# Substitutions in a minibinder against the Nonlabens mobilization protein

The target was the mobilization protein from Nonlabens.

Target sequence: MKSNASRKAVGKTEWIKIRVTSLQKRRYNLMAEKMGYNLSEYIRLLLESKPIPIRKTSEENEFIRSLFLESNRWQSVANMFKKSDPRLSSEVRELVQEFRHKIREYSQNDCKS

Starting binder sequence: MSDKEKLKILKEMEKALEEFLDVLEEYLRKNGNLKDFSDEEIEAIKSIIDGEYQLEKLREFMKKVKEKI

Structure prediction before any mutation:
């Protein structure tokens, strides 16, 4: 498959420097050699071939966590009313399921392409 | 996911949270205590207070998402 790199047609003029462990470097070199590439070519192909999901902010992650905590409180309400008001308990349990479904939908859709 | 899609999901969560509060408020209204509050009634009151705070936080977050649109 022709890669996005061929669309740029620009010479390589810049460096990207990252730290890796000695074992990681040895593994990358061995894989590159096995596939017939020098290390730089191998790394570039890996970077271009893998989508990276968008990382959520710390603020957004804390917000999502707070929503799950709220749903846990709702579940506790449902459990507490199980014998004394089974209809209320059932209604709250349905709301917990709906709320958690929406939280998961909100938190996980950024990874799909 | 787009900010518009995020806002739609947040509005659905707001509706579910409002419904949770409505269910508990209706319970308290129907089961009005003639004496002391039962353990269930106390928990419902605490859950309404906590839920109202979470609703405020959800609406604040929705405002931030809406500003990006």
């Amino acid at each position: 498959m022709k890669s996005n790199a061929s669309r740029k047609a620009v010479g390589k003029t810049e460096w990207i420097k990252i730290r890796v462990t000695s074992l990681q470097k040895r593994r990358y070199n061995l894989m590159a050699e096995k596939m017939g590439y020098n290390l730089s070519e191998y790394i570039r192909l890996l970077l271009e071939s893998k989508p990276i999901p968008i990382r959520k902010t710390s603020e957004e992650n804390e917000f999502i966590r707070s929503l799950f905590l709220e749903s846990n409180r709702w579940q506790s309400v449902a459990n507490m009313f199980k014998k004394s008001d089974p209809r209320l308990s059932s209604e709250v349990r349905e709301l917990v399921q709906e709320f958690r479904h929406k939280i998961r939908e909100y938190s996980q859709n950024d990874c799909k392409s | 996911m787009s900010d518009k899609e995020k806002l739609k999901i947040l509005k659905e969560m707001e509706k579910a949270l409002e419904e949770f509060l409505d269910v508990l408020e209706e319970y308290l209204r129907k089961n009005g205590n003639l004496k002391d509050f039962s353990d269930e009634e106390i928990e419902a009151i605490k859950s309404i207070i906590d839920g109202e705070y979470q609703l405020e936080k959800l609406r604040e977050f929705m405002k931030k998402v809406k500003e990006k649109i």

All structures and binding effects described here were computed, and none was measured.

## Valine in place of Met13

Valine in place of Met13 brought a large predicted loss in complex formation relative to the template, meaning the best design so far, here the starting binder. Met13, on the binder's first helix, had reached the target's Leu67, Phe99, Lys102, Ile103 and Tyr106. Valine kept only Phe99 and Lys102, and the salt bridge from binder Lys6 to target Glu60 also went. Valine was probably too short for this largely hydrophobic pocket.

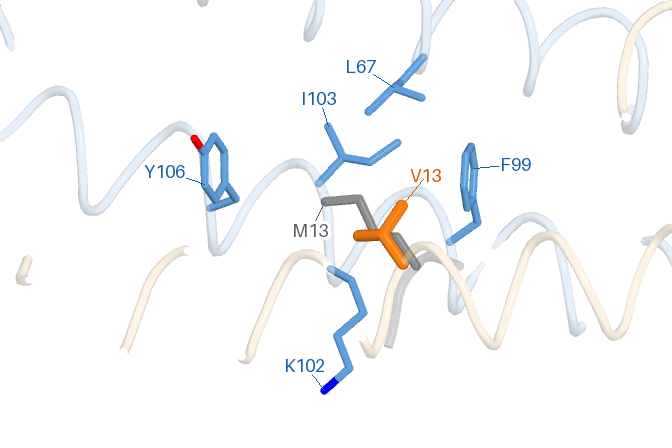
Valine (orange) in place of Met13 (gray), with target Leu67, Phe99, Lys102, Ile103 and Tyr106 in blue. In every panel, a dashed line is a polar contact in that particular model; the text follows the consensus of the predictions, so the two can differ.

## Glycine in place of Ala16, methionine in place of Asp50

The candidate with glycine in place of Ala16 and methionine in place of Asp50 was predicted to bind about as well as the template, which was kept. Ala16 had only grazed the target. On the second helix, methionine gave up the salt bridge to target Arg73 but still lay against that residue, so nonpolar contact may have compensated for the charge pair.

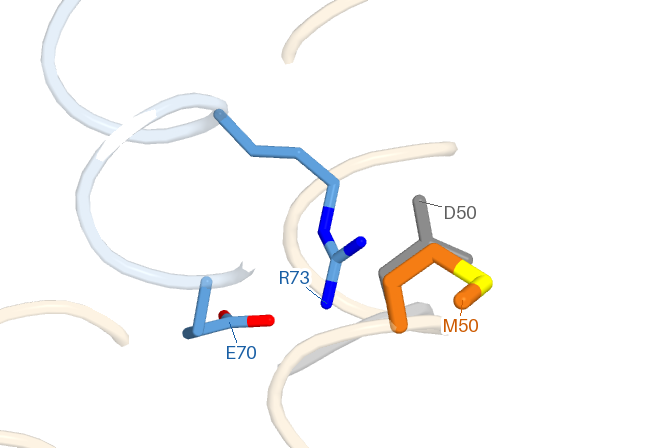
Methionine in place of Asp50, with target Glu70 and Arg73.

## Isoleucine in place of Met13

Set against the template, isoleucine in place of Met13 gave inferior predicted binding. It preserved contact with target Leu67, Phe99, Lys102 and Ile103 but lost Tyr106. The penalty was milder than with valine, which suggested that the pocket rewarded reach as well as hydrophobicity.

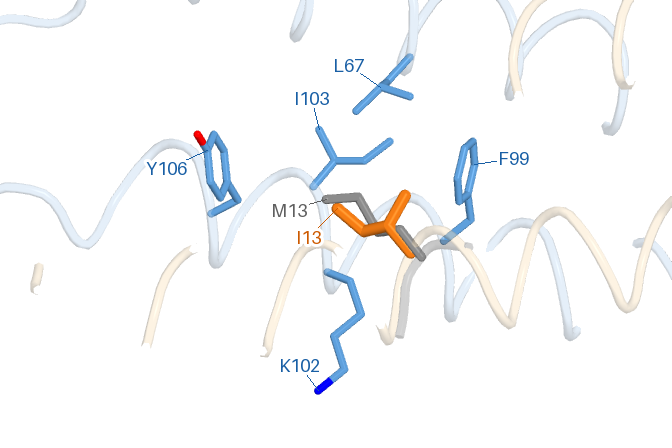
Isoleucine in place of Met13, with target Leu67, Phe99, Lys102, Ile103 and Tyr106.

## Valine in place of Phe20

With valine in place of Phe20, the modelled binder gripped the target less well. The phenyl ring, on the first helix, had rested against target Trp74 and Val92, whereas valine met Trp74 and Leu95. Binder Met13 also lost target Leu67, and binder Leu10 lost target Phe63, so the ring may have helped seat the whole helix.

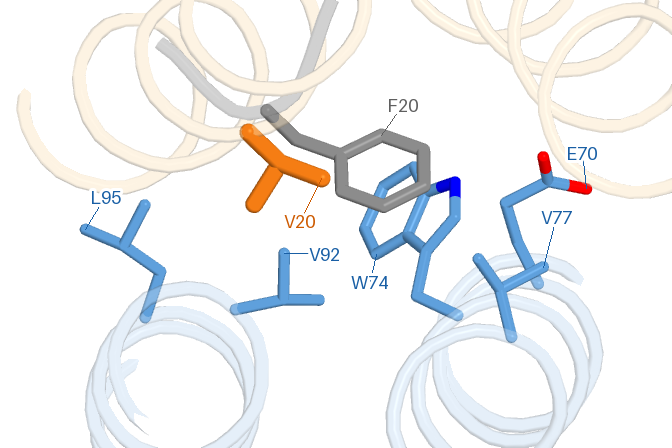
Valine in place of Phe20, with target Trp74, Val92 and Leu95.

## Proline in place of Glu19

Relative to the template, proline in place of Glu19 was predicted to disfavor complex formation strongly. Glu19 had touched target Leu95 and sat near the like charge of target Glu98. The candidate could not be placed reliably on the target. Proline lacks the amide hydrogen needed within a helix, so disruption of the first helix was a likely cause.

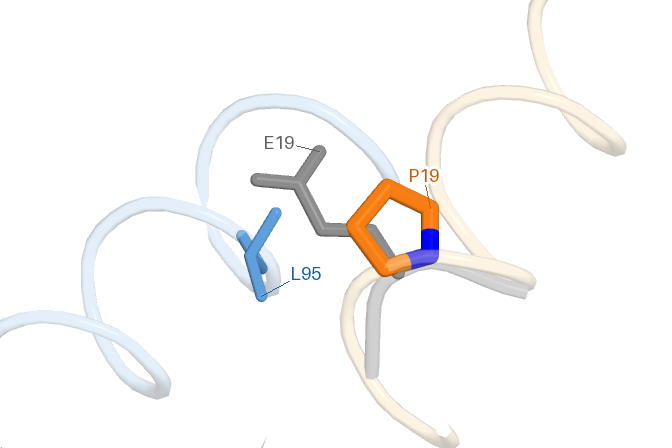
Proline in place of Glu19, with target Leu95.

## Tyrosine in place of Phe20, lysine in place of Gly51

Tyrosine in place of Phe20, together with lysine in place of Gly51, sharply decreased the computed affinity. No dependable binding mode emerged. Tyrosine added a hydroxyl to a ring that had faced target Trp74 and Val92, while lysine added bulk where glycine had just brushed target Glu70. Either could have been responsible.

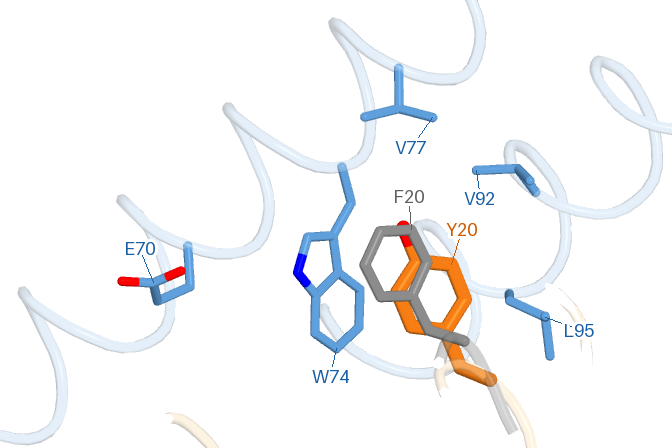
Tyrosine in place of Phe20, with target Glu70, Trp74, Val77, Val92 and Leu95.

## Arginine in place of Ile9, isoleucine in place of Glu40

For arginine in place of Ile9 and isoleucine in place of Glu40, the predicted consequence was a large loss in complex formation. Ile9 had lain across target Lys102, Glu105 and Tyr106; arginine kept Tyr106 and hydrogen-bonded to the Glu105 backbone but left Lys102. On the second helix, Ile40 retained target Met80 and Phe81 without the hydrogen bond to Ser84. Each site gave something up, and their shares of the penalty could not be separated.

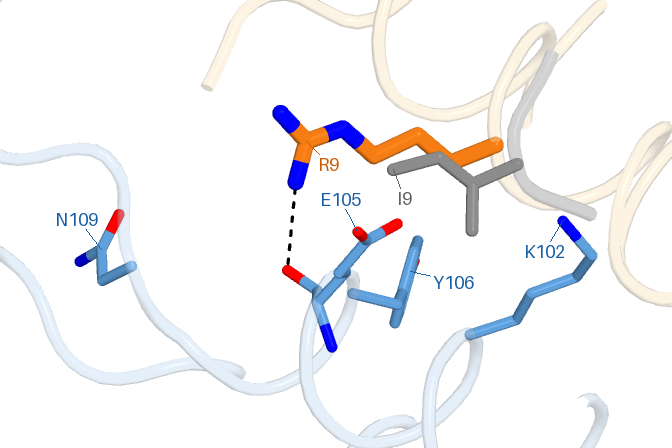
Arginine in place of Ile9, with target Lys102, Glu105, Tyr106 and Asn109.

## Tyrosine in place of Leu10, glycine in place of Ala16

The candidate with tyrosine in place of Leu10 and glycine in place of Ala16 was expected to bind far worse. Its position on the target was uncertain. Leu10 had fitted against target Phe63 and Tyr106, perhaps leaving no room for a larger, more polar ring. Gly16 had been tolerated in an earlier pairing, which cast suspicion on tyrosine, although glycine can also loosen a helix.

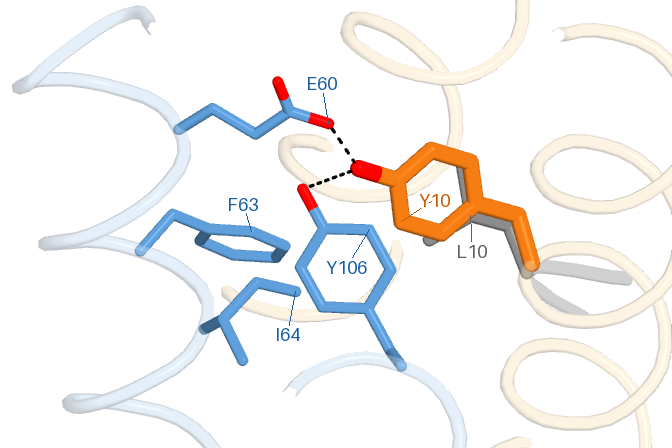
Tyrosine in place of Leu10, with target Glu60, Phe63, Ile64 and Tyr106.

## Tyrosine in place of Leu10, leucine in place of Val23

Compared with the template, tyrosine in place of Leu10 with leucine in place of Val23 was far inferior in predicted binding. Val23 had touched target Leu88, but there was again no trustworthy complex in which to read new contacts. Tyr10 was common to both of these losses and thus the likelier cause, though it was never tested alone.

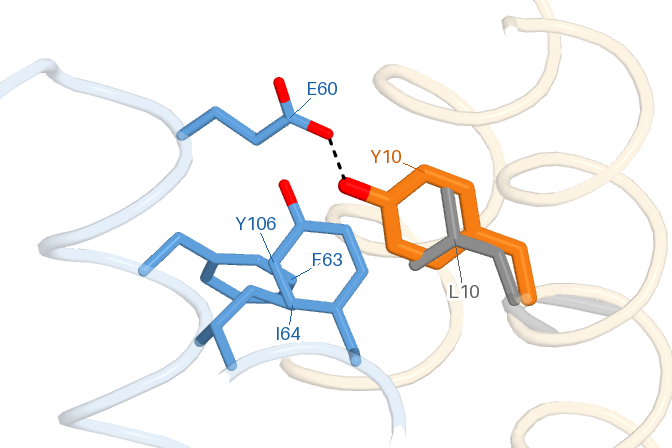
Tyrosine in place of Leu10 in this pairing, with target Glu60, Phe63, Ile64 and Tyr106.

## Threonine in place of Glu43

With threonine in place of Glu43, the binder was predicted to grip the target better, and this candidate became the template. Both side chains met target Met80 from the second helix, and a contact appeared elsewhere, between binder Leu24 and target Leu88. A compact, uncharged residue plausibly suited the nonpolar methionine better than a carboxylate did.

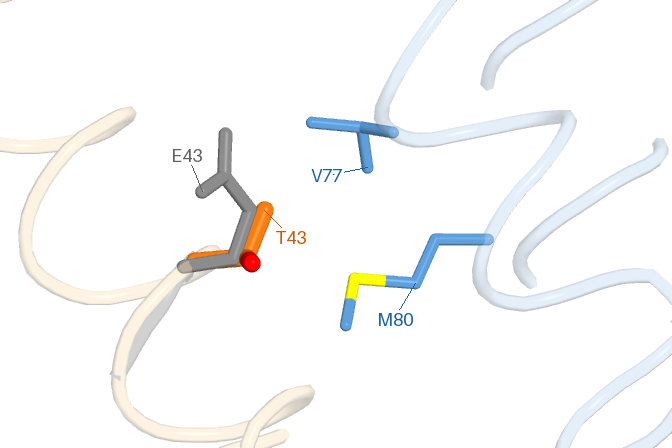
Threonine in place of Glu43, with target Val77 and Met80 and the old binder laid onto the new pose.

## Aspartate in place of Glu52

Relative to the new template, aspartate in place of Glu52 seemed to disfavor the modelled complex. Neither residue made a lasting contact with the target. Binder Leu24 lost target Leu88 while binder Val23 gained target Glu91, which hardly explained the result. Aspartate's lower helix propensity may have mattered.

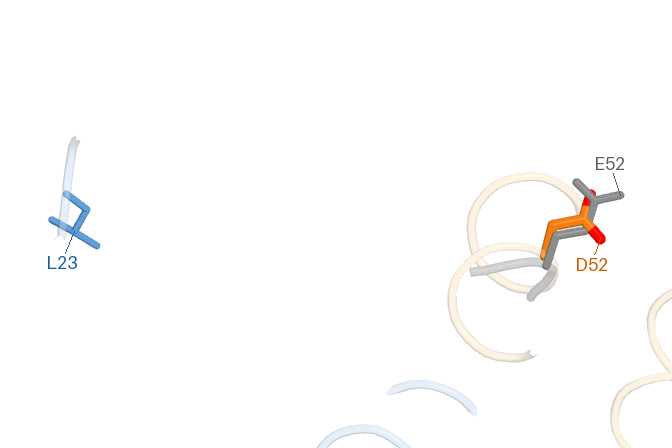
Aspartate in place of Glu52, with target Leu23.

## Proline in place of Lys57

Proline in place of Lys57 greatly decreased the predicted affinity. Lysine had only skimmed target Phe63 and Ser66, and proline still skimmed Phe63. Distant contacts changed, however: binder Val23 and Leu24 left target Leu88, and binder Glu40 left target Phe81, which binder Phe37 now met. This pattern suggested that a distorted second helix had unsettled the wider interface.

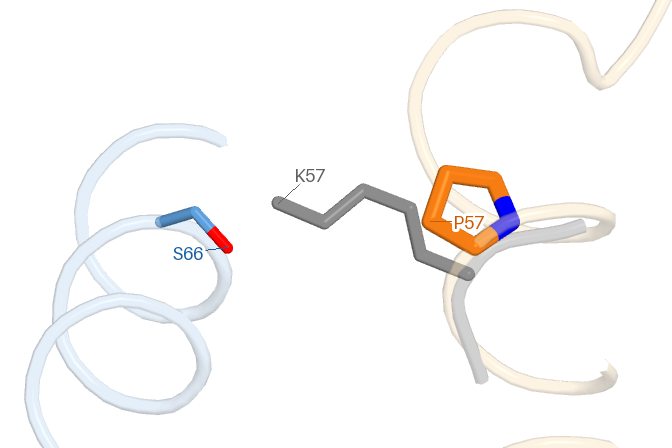
Proline in place of Lys57, with target Ser66.

## Glutamate in place of Leu10

Glutamate in place of Leu10 led to a large computed loss in complex formation. No reliable arrangement of the partners was found. Leucine had nestled against target Phe63 and Tyr106, and burying a carboxylate beside those rings would probably carry a heavy desolvation cost.

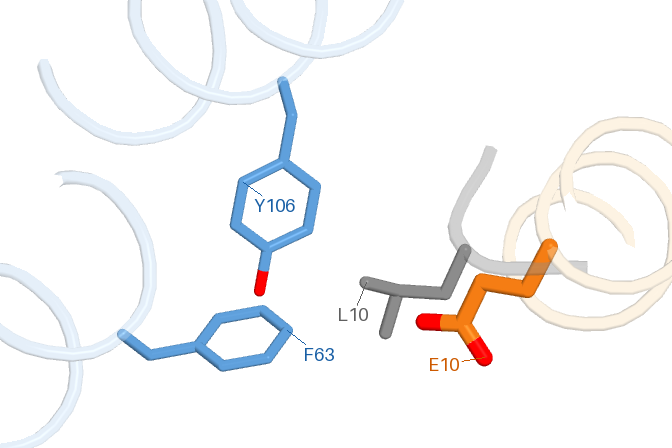
Glutamate in place of Leu10, laid onto the template's pose, with target Phe63 and Tyr106.

## Glycine in place of Glu12, glutamine in place of Phe20

The candidate with glycine in place of Glu12 and glutamine in place of Phe20 was predicted to bind much more weakly. Glycine removed the salt bridge to target Lys102 and nearly all contact with it. Glutamine, like valine before it, met target Trp74 and Leu95 but missed Val92. The lost charge pair and the lost ring could both have contributed.

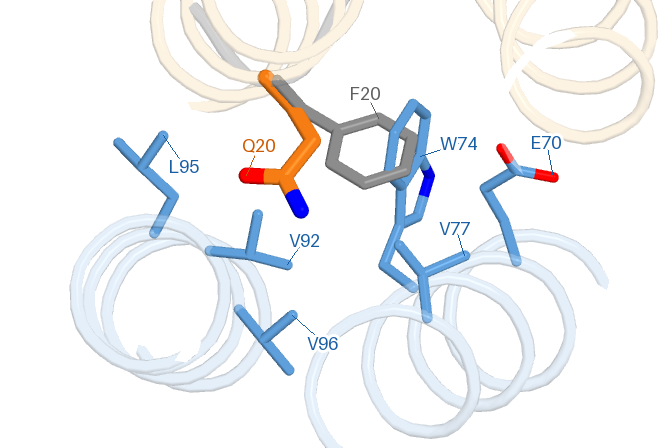
Glutamine in place of Phe20, with target Trp74, Val92 and Leu95.

## Glutamine in place of Glu19

Set against the template, glutamine in place of Glu19 was indistinguishable in predicted binding and was not carried forward. It kept the contact with target Leu95 and removed the like-charge pairing with target Glu98. That repulsion had apparently cost little.

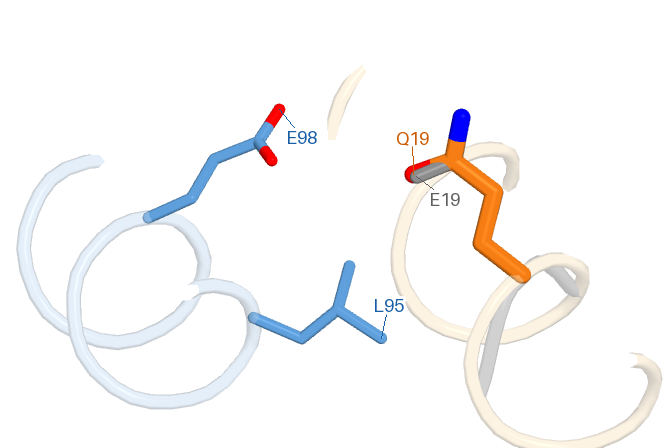
Glutamine in place of Glu19, with target Leu95 and Glu98.

## Tyrosine in place of Glu40, glutamate in place of Phe61

With tyrosine in place of Glu40 and glutamate in place of Phe61, the modelled grip improved, and both substitutions joined Thr43 in the template. Glu40 had been resting on target Met80 and Phe81, and tyrosine extended that coverage to Ser84. Glu61 kept target Phe63 but gave up phenylalanine's contact with target Glu60. An aromatic ring on the Met80 patch offered a reasonable explanation, but neither substitution was tested alone.

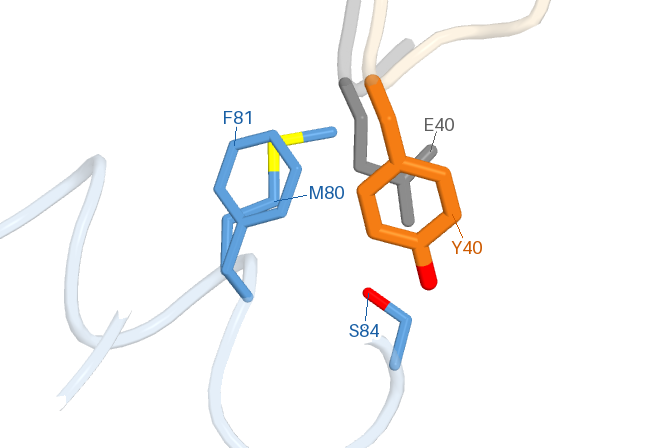
Tyrosine in place of Glu40, with target Met80, Phe81 and Ser84.

## Lysine in place of Met13, tyrosine in place of Phe20

Relative to this template, lysine in place of Met13 with tyrosine in place of Phe20 was predicted to disfavor complex formation. Lys13 kept only target Phe99 from methionine's pocket and met target Glu70, while Tyr20 added target Val77 and Leu95 to Trp74 and Val92. The binder shifted, its Met1 and Lys6 moving from target Tyr106 to Phe63. A charge avoiding the hydrophobic pocket might have driven this, though the tyrosine could have played a part.

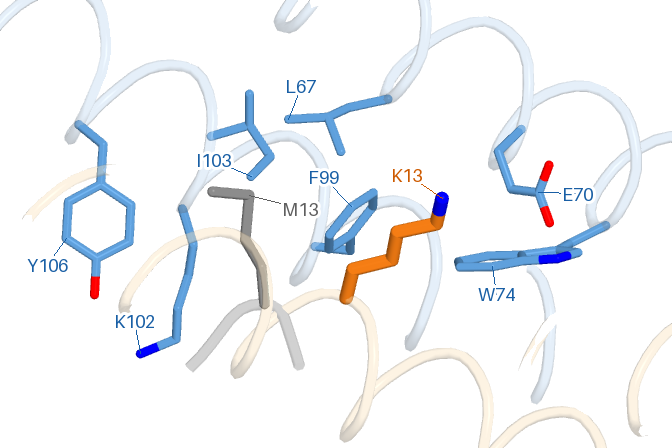
Lysine in place of Met13, with target Leu67, Glu70, Phe99, Ile103 and Tyr106.

## Serine in place of Leu17, arginine in place of Gln54

Serine in place of Leu17 and arginine in place of Gln54 together lowered the expected affinity steeply. Serine still touched target Trp74, though it offers less nonpolar surface than leucine. Gln54 had hydrogen-bonded to target Ser66 and lain against Leu67 and Glu70; arginine kept only Glu70 and came close to target Arg73. Binder Asp50 lost its salt bridge to Arg73, possibly because the arginines repelled each other.

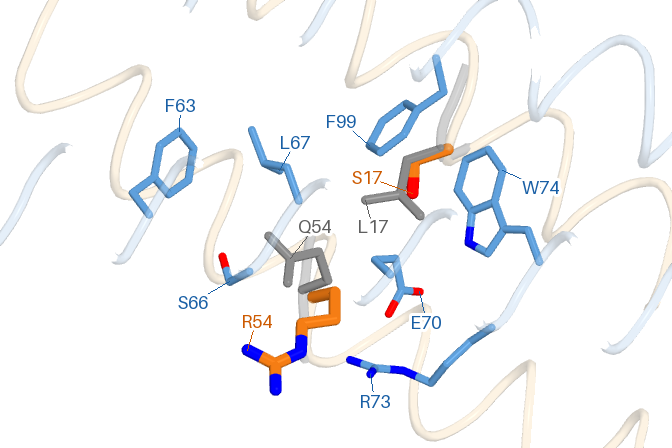
Arginine in place of Gln54 and serine in place of Leu17, with target Ser66, Leu67, Glu70, Arg73 and Trp74.

## Leucine in place of Phe20, tryptophan in place of Ser47

Leucine in place of Phe20 with tryptophan in place of Ser47 produced a large predicted loss in complex formation. Leucine retained target Trp74 and Val92 and added Leu95. Ser47 had scarcely reached target Val77, whereas tryptophan spread over target Arg73, Ser76, Val77 and Met80, and binder Asp50 lost its salt bridge to Arg73. Crowding by the indole or removal of the phenyl ring may have outweighed the added contacts.

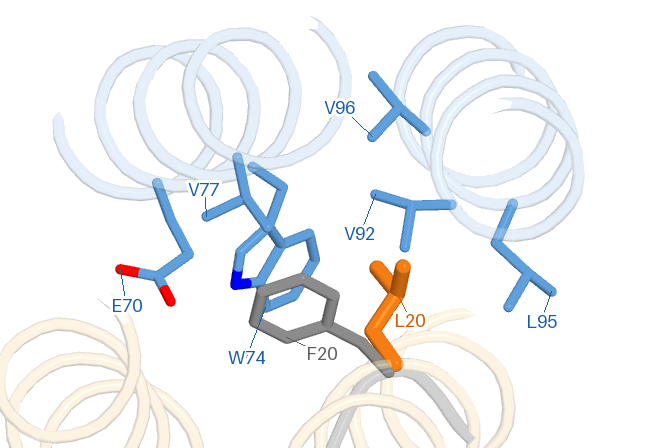
Leucine in place of Phe20, with target Trp74, Val92 and Leu95.

## The final design and what the target wants

The best design carried threonine in place of Glu43, tyrosine in place of Glu40 and glutamate in place of Phe61. It was predicted to bind better than the starting binder, with a confidently modelled interface.

Final binder sequence: MSDKEKLKILKEMEKALEEFLDVLEEYLRKNGNLKDFSDYEITAIKSIIDGEYQLEKLREEMKKVKEKI

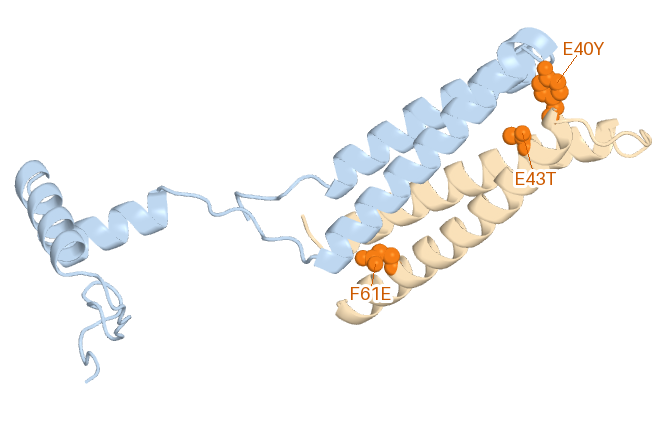
The final complex, with the target in pale blue, the binder in pale orange, and binder Tyr40, Thr43 and Glu61 as orange spheres.

On the binder's first helix, the predictions favored well-fitted hydrophobic side chains: Leu10 against target Phe63 and Tyr106, the long Met13 among target Leu67, Phe99, Ile103 and Tyr106, and aromatic Phe20 against target Trp74 and Val92. Binder Ile9, Leu17 and the salt-bridging Glu12 also looked worth keeping, though they were changed only in pairs.

On the second helix, they favored small, neutral Thr43 beside target Met80, and the combination of Tyr40 over target Met80, Phe81 and Ser84 with Glu61 by target Phe63. Binder Gln54 supplied a hydrogen bond to target Ser66. Binder Asp50 paired with target Arg73, although methionine was tolerated there in one pairing.

The predictions argued against shortening binder residues 13 or 20, putting a charge at 10, using aspartate at 52, or placing proline within either helix. With less certainty, because these came in pairs, they also disfavored tyrosine at 10 or 20, lysine at 13, tryptophan at 47 and arginine at 54.